# Designing a minibinder against a YecA family protein

The target is a YecA family protein from Gammaproteobacteria, possibly a single domain of it. The site is mostly helical, with a nonpolar stretch surrounded by acidic side chains and bordered by an acidic loop.

Target sequence: MTDSSDVFQPLADALGQAGVRHSPSELHGVLCGLLSTGMETEAPAMLGVLASHVDLTGNWPERVASLLVALRDEAVLAFDGDGLDLSLLLPDDDEELGLRVAALGQWCEGFLVGFGTGSAGASDASLPPALQEAIADLAAVSQVDVPDQDGAEEEALFAAVTEHCRMAALMVFTEWQLRARRQETAAAPATRH

Starting binder, 85 residues: MKRYEEMSPEEKNRLLAIILARELRKIMREYRRWQRRYKEMEETGLEGDPELYREIMEMYEEVKRKHREVRPGIRELIEVMKGRR

Backbone model:
Amino acid sequence: MTDSSDVFQPLADALGQAGVRHSPSELHGVLCGLLSTGMETEAPAMLGVLASHVDLTGNWPERVASLLVALRDEAVLAFDGDGLDLSLLLPDDDEELGLRVAALGQWCEGFLVGFGTGSAGASDASLPPALQEAIADLAAVSQVDVPDQDGAEEEALFAAVTEHCRMAALMVFTEWQLRARRQETAAAPATRH
Amino acid sequence: MKRYEEMSPEEKNRLLAIILARELRKIMREYRRWQRRYKEMEETGLEGDPELYREIMEMYEEVKRKHREVRPGIRELIEVMKGRR
């Protein structure tokens, strides 16, 4: 009954009614990329970043904002490790594979935008190797074209790549969190007793 | 039904990537559970056990190793997908 993709179509419909051409997958990606850095994570701030990303000239319609906040809340729990796994917002599993592949690419591109926004000021050279590798893999997936075949092998391919993207996002979060912890430890007063 | 030994090298790599991804997910979840509990100890003012912290970080090192093991197979799959329409 409850499905992780049951938000996709309502959000797509609400975005279309608002004249926003960006997909739910892209917006969810940006949201997750921001959350992975811990920056701009409060709901009003996140909504502002998403509005800027799509060049919204006013406020989000209430329905869109409500759905985005719900997605934010789920992602926070998933990143915090409270037993909720990160779920990428993609078209339903019974939709055509080409649409799902395109959406995954949009999610990955969005994630990189969100991470880039939240990590502003960090040098790429200073990033841990595991984080760099995760970023590179998400970038590679963002460039994938719609497949010309649709069958059991292609479904397994998509499932494997999707799971890899989920893990890459978690690796980005984990590596960034560990980096922040090391920076806090290095900043501790040396003369304290 | 296709048996493992009847699979091409490419099919075997795909299956292995799926199996490894499932194991990676389990190990990452276990690491994150322990990391969260360790943070809770620190937040209550209790100094953490250095040996426990080291064990938790060894779990994460295994997460990174398995993630790196999965990457070559996934990168090949991504390259195949890039050429399709």

The binder presents its second and third helices to this site. All structures and binding effects here are computed, not measured. Each step mutates the template, meaning the best binder so far, and is compared with it.

## 1. Positions 74 and 82

The first step combines p.Ile74Leu and p.Lys82Arg on helix 3. Ile74 lies against target Ala160 and His164, while Lys82 touches target Val144 and Gln143, hydrogen-bonding to the latter.

The predicted binding verdict is unfavorable, so the template stays. Leu74 loses Ala160, and Arg82 keeps the hydrogen bond but no longer nestles against Gln143. Looser packing may be responsible, though neither mutation is tested alone.

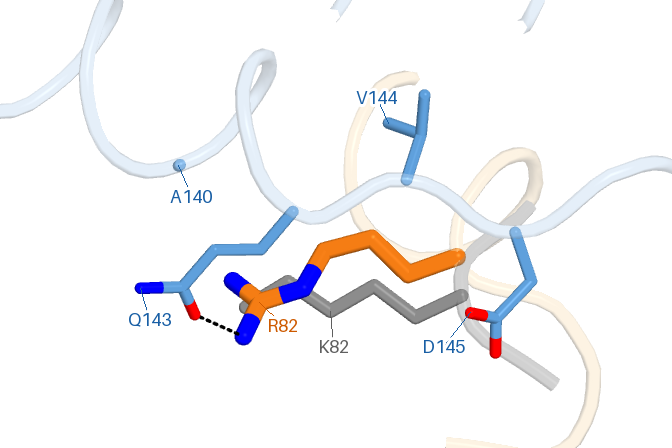
The p.Lys82Arg site beside target Gln143 and Val144, with the old side chain gray, the new one orange and target residues blue. Here and below, any dashes link polar atoms that lie close in one sampled model; a bond that most other predictions lack is treated as absent in the text.

## 2. Positions 21 and 35

Next come p.Ala21Leu and p.Gln35Arg on helix 2. Neither original residue has a steady target contact.

The modelled interface is plausibly more stable, and both mutations enter the template. Leu21 reaches target Ala160, Glu163 and His164, and Arg35 hydrogen-bonds to the backbone of target Gly81. Leucine can bury surface beyond alanine's reach, and arginine suits an acidic loop. Either or both could explain the gain.

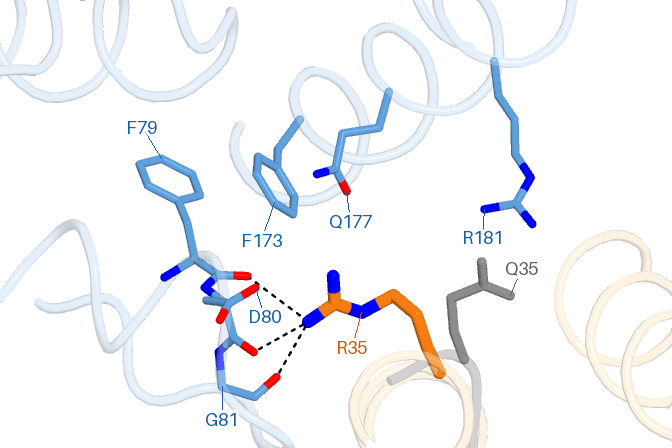
The p.Gln35Arg site with target Phe79, Asp80 and Gly81.

## 3. Positions 71 and 81

This step pairs p.Arg71Tyr with p.Met81Leu. Arg71 touches target Glu133 and forms a salt bridge with Asp137. Met81 sits among target Val101, Val144, Leu157, Phe158 and Val161.

This binder is predicted to engage the target less tightly than the template and is dropped. Tyr71 touches both acids but cannot form a salt bridge, while Leu81 loses Val144 and Leu157. The cost may come from the missing charge, from leucine's shorter reach into the pocket, or from both.

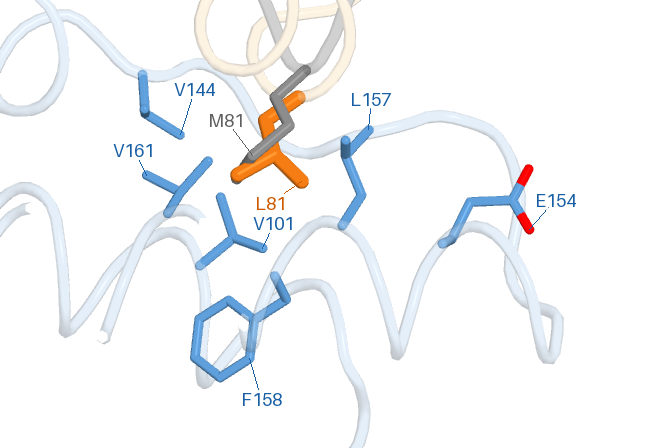
The p.Met81Leu site among target Val101, Val144, Leu157, Phe158 and Val161.

## 4. Positions 18 and 32

The mutations are p.Ile18Tyr and p.Arg32Met. Ile18 grazes target Ala160. Arg32 touches target Leu170 and hydrogen-bonds to the backbone of Ala78, Phe79, Gly81 and Gly83.

The pair makes predicted binding essentially no different, and the template stands. Tyr18 covers target Ala156 and Ala160, while Met32 rests against Gly81 and Leu170 without the hydrogen bonds. Either new packing offsets those bonds, or they contribute little overall.

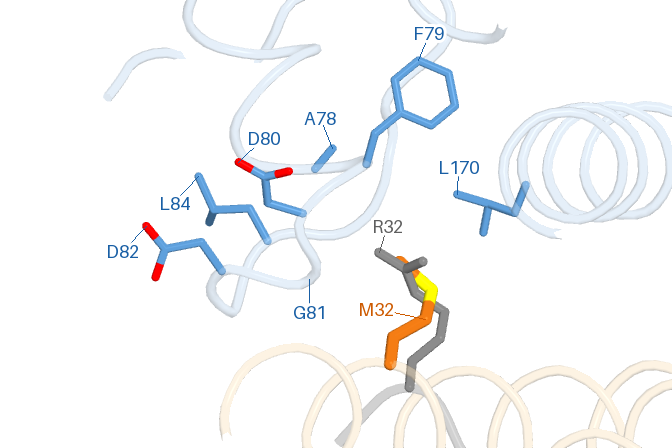
The p.Arg32Met site with target Ala78, Phe79, Gly81 and Leu170.

## 5. Position 14

In p.Arg14Tyr, the original arginine forms a salt bridge with target Glu153 and touches Leu157.

Benchmarked against the template, the variant ranks about equally for predicted binding and is not kept. Tyr14 gives up both contacts and meets target Ala156. Salt bridges exposed to water are often worth little, which may apply here.

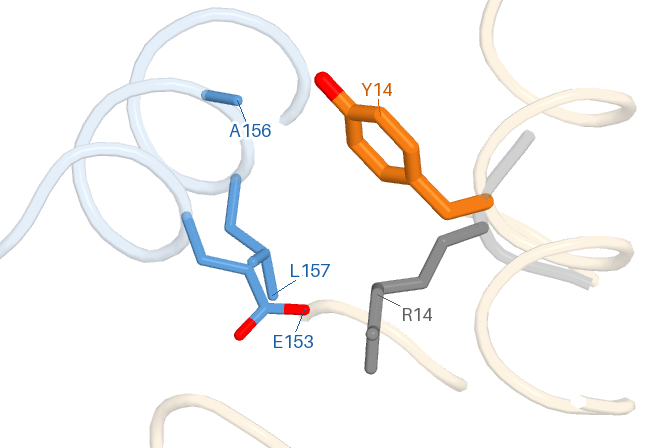
The p.Arg14Tyr site with target Glu153, Ala156 and Leu157.

## 6. Positions 11 and 38

Here p.Glu11Pro accompanies p.Tyr38Phe. Glu11 sits near the like charge of target Glu153, and Tyr38 only brushes target Arg181.

The computed verdict is neutral, leaving the template unchanged. Pro11 has no steady contact, and Phe38 still brushes Arg181. Both positions seem too peripheral here for the lost charge or hydroxyl to matter much.

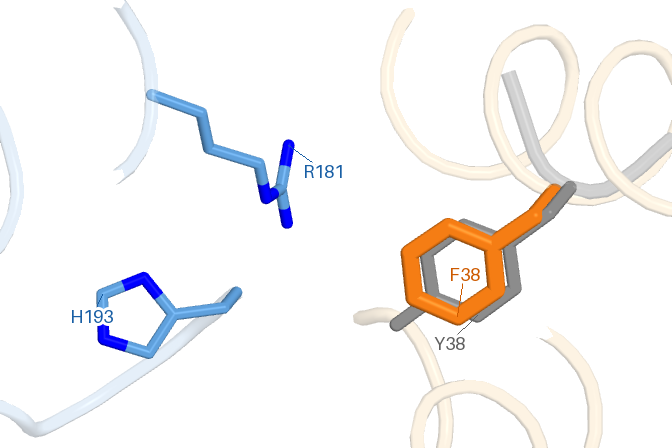
The p.Tyr38Phe site with target Arg181 and His193.

## 7. Position 14

The mutation p.Arg14Glu reverses the charge of the residue that pairs with target Glu153 and touches Leu157.

The modelled interface is plausibly as stable as before, and Arg14 stays. Glu14 has only a glancing contact with Leu157. Together with step 5, this suggests that the salt bridge is dispensable.

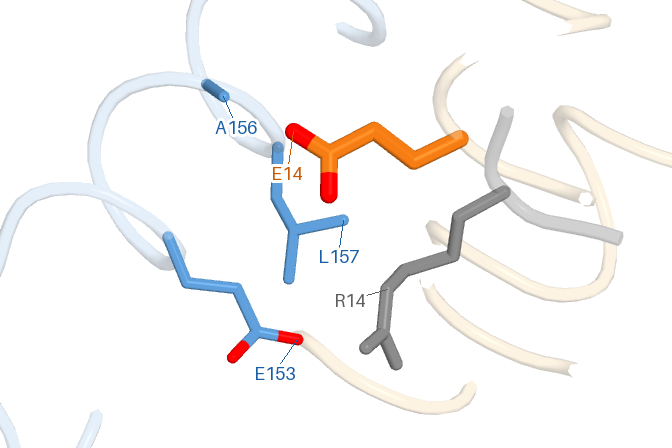
The p.Arg14Glu site with target Glu153, Ala156 and Leu157.

## 8. Positions 35 and 68

This step makes p.Arg35Trp and p.Arg68Lys. Arg35 bonds to the backbone of target Gly81, and Arg68 forms a salt bridge with target Glu133.

The variant is expected to engage the target about as tightly as the template, which is retained. Trp35 hydrogen-bonds to target Gln177 and leans against Leu178 and Arg181, apparently exchanging loop contacts for helix contacts. Lys68 preserves both the charge and the bridge.

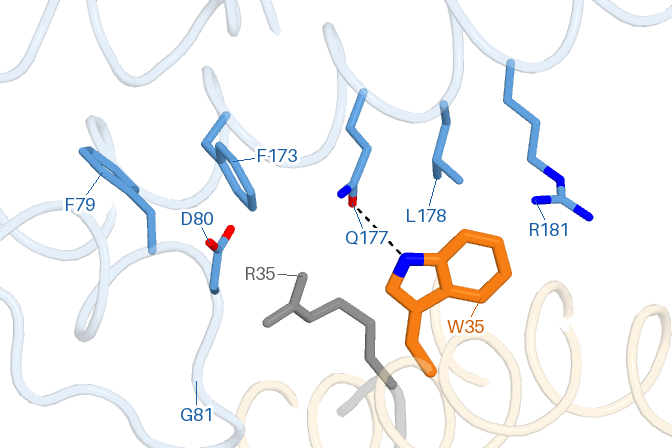
The p.Arg35Trp site with target Gly81, Gln177, Leu178 and Arg181.

## 9. Position 75

With p.Arg75Met, the residue replaced bonds to the backbone of target Ala136 and forms a salt bridge with Asp137.

The mutation makes computed binding about the same and is not adopted. Met75 simply rests against Asp137. The arginine's polar bonds may only just repay the cost of shedding water.

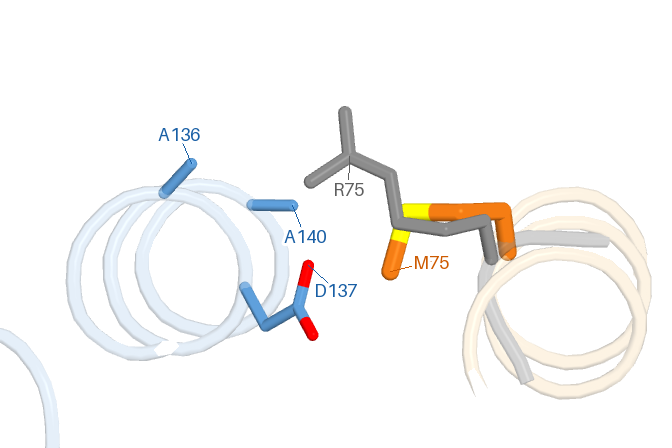
The p.Arg75Met site with target Ala136, Asp137 and Ala140.

## 10. Positions 18 and 39

Both p.Ile18Val and p.Lys39Ala shorten side chains. Ile18 skims target Ala160, and Lys39 forms a salt bridge with target Asp80.

Against the template, the variant ranks about level for predicted binding and is set aside. Neither new residue holds a steady contact, suggesting that the original contacts carry little weight.

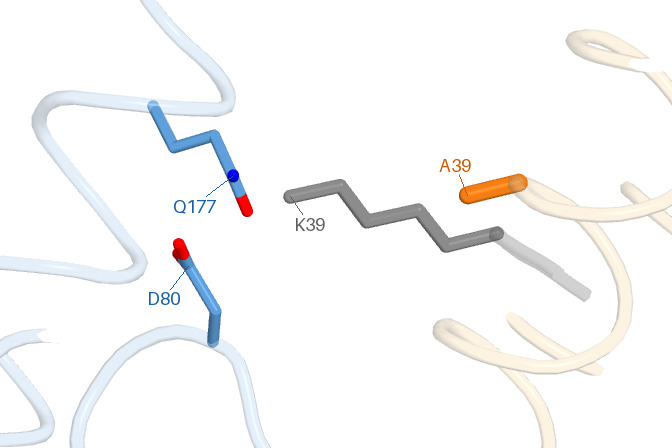
The p.Lys39Ala site with target Asp80 and Gln177.

## 11. Position 36

The mutation p.Arg36Tyr replaces a residue that touches target Asp80 and Asp82, holding Asp80 through a salt bridge and a backbone hydrogen bond.

The predicted verdict is neutral, so Arg36 remains. Tyr36 lies against target Gly81 and Asp82. Its ring may cover enough of the loop to make up for the polar bonds.

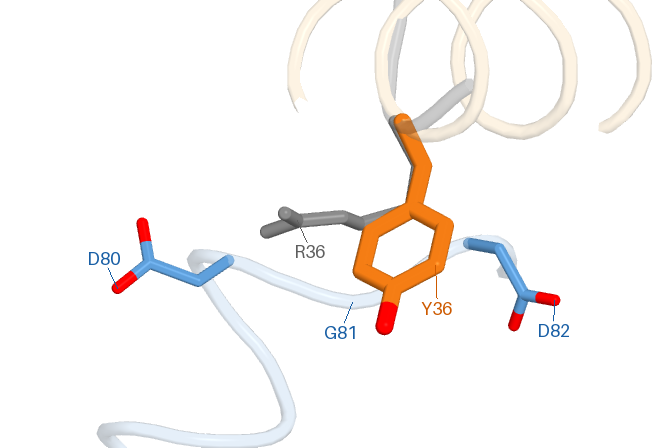
The p.Arg36Tyr site with target Asp80, Gly81 and Asp82.

## 12. Positions 39 and 82

Here p.Lys39Arg joins p.Lys82Ile. Lys39 pairs with target Asp80, and Lys82 lies along target Gln143 and Val144.

The computed interface is plausibly as stable as before, and neither mutation is kept. Arg39 bonds to the backbone of Asp80. Ile82 retains Val144 and gains a main-chain hydrogen bond with target Asp145. These look like roughly even exchanges.

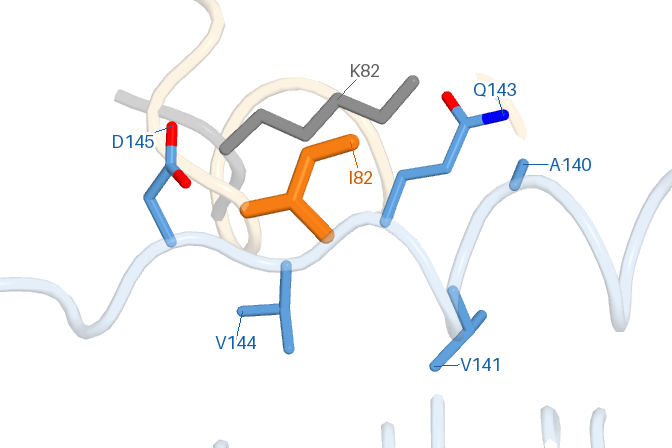
The p.Lys82Ile site with target Gln143, Val144 and Asp145.

## 13. Positions 18 and 82

The pair is p.Ile18Leu and p.Lys82Val. Ile18 is at the fringe of target Ala160, while Lys82 meets target Gln143 and Val144.

This binder is predicted to hold the target about as tightly as the template, which stays. Leu18 remains marginal, and Val82 keeps only Val144. As in step 12, position 82 appears not to need a charge.

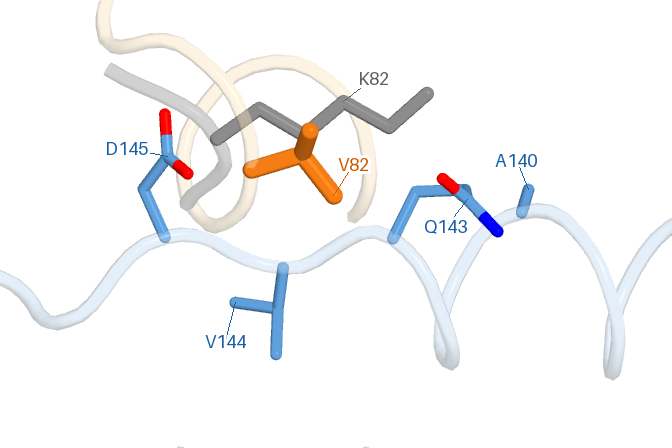
The p.Lys82Val site with target Gln143 and Val144.

## 14. Positions 75 and 85

Now p.Arg75Met is combined with p.Arg85Leu in the binder's tail. Arg75 bonds to target Ala136 and Asp137, and Arg85 forms a salt bridge with target Asp148.

Together they make no appreciable difference to predicted binding and are not carried forward. Met75 again touches Asp137, while Leu85 has no steady partner. The tail's bridge is probably too mobile to contribute much.

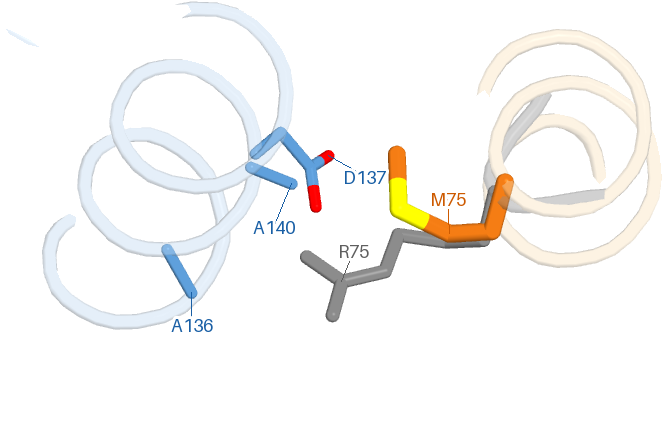
The p.Arg75Met site with target Ala136, Asp137 and Ala140.

## 15. Position 32

The mutation p.Arg32Ala truncates the side chain that touches target Leu170 and bonds to the backbone of Ala78, Phe79, Gly81 and Gly83.

Benchmarked against the template, the variant ranks higher for predicted binding and becomes the new template. Ala32 sits against target Asp82 and Leu84, and the whole binder shifts. Binder Glu10 and Asn13 gain contact with target Glu153, while binder Arg25 loses its salt bridge with target Glu163.

A small residue probably lets helix 2 settle into a better position. This would fit step 4, where the still bulky methionine, introduced alongside Tyr18, brings no gain.

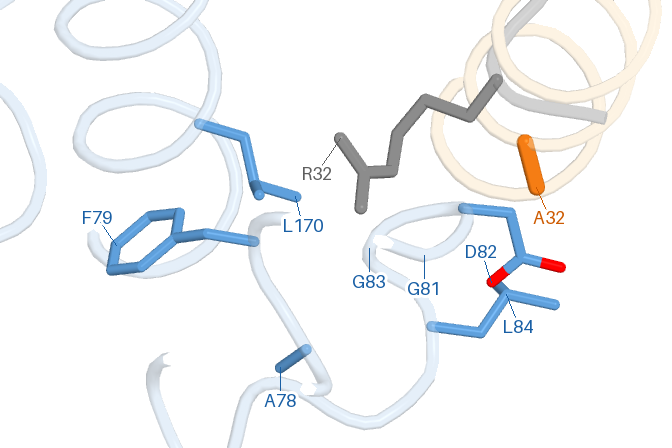
The p.Arg32Ala site with target Gly81, Asp82, Leu84 and Leu170.

## 16. Positions 28 and 67

This step pairs p.Met28Arg with p.His67Met. Met28 contacts target Arg166, Met167 and Leu170. His67 touches target Met167 and His164, hydrogen-bonding to the latter.

The predicted verdict is neutral, and the template stands. Arg28 gains a salt bridge with target Glu163 and a bond to the backbone of Leu84, but loses Leu170 and brings its charge close to Arg166. Met67 keeps only Met167. Gains and losses may cancel.

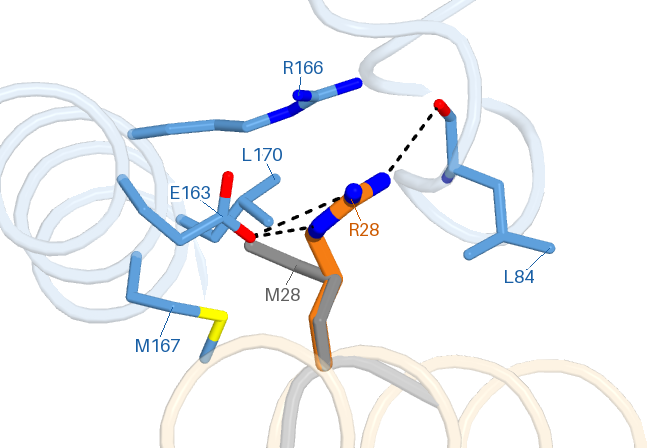
The p.Met28Arg site with target Leu84, Glu163, Arg166, Met167 and Leu170.

## The resulting design

The best design comes from step 15 and carries p.Ala21Leu, p.Arg32Ala and p.Gln35Arg. Its predicted binding is far better than that of the starting binder, and its interface is modelled with confidence.

Final binder: MKRYEEMSPEEKNRLLAIILLRELRKIMREYARWRRRYKEMEETGLEGDPELYREIMEMYEEVKRKHREVRPGIRELIEVMKGRR

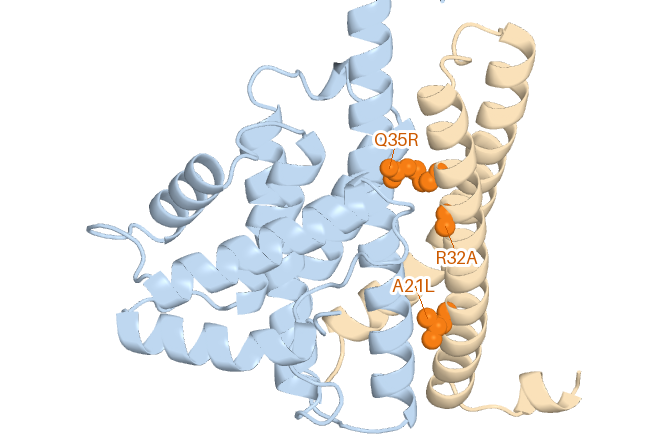
The final complex, with the target pale blue, the binder pale orange and side chains that differ from the start shown as orange spheres.

## What this target wants from a binder

The predictions favor nonpolar coverage of the target helix running from Leu157 to Leu178. Binder Leu21, Met28, Ile74, Ile78 and Met81 supply much of it, together with Tyr31 and Tyr60, although those tyrosines and Ile78 are never varied.

Beside the target loop around Gly81, the predictions favor a small residue at binder position 32, the only gain traced to a single mutation. They also favor Leu21 paired with a side chain at 35 that reaches the target, such as arginine.

Binder Arg68 and Arg71 complement target Glu133 and Asp137. In contrast, charges at binder positions 14, 36, 39, 75, 82 and 85 appear replaceable, at least before the shift in step 15.

The predictions argue against bulk at position 32, against Leu74 combined with Arg82, and against Tyr71 combined with Leu81. Overall, they appear to reward close fit more than extra polar bonds.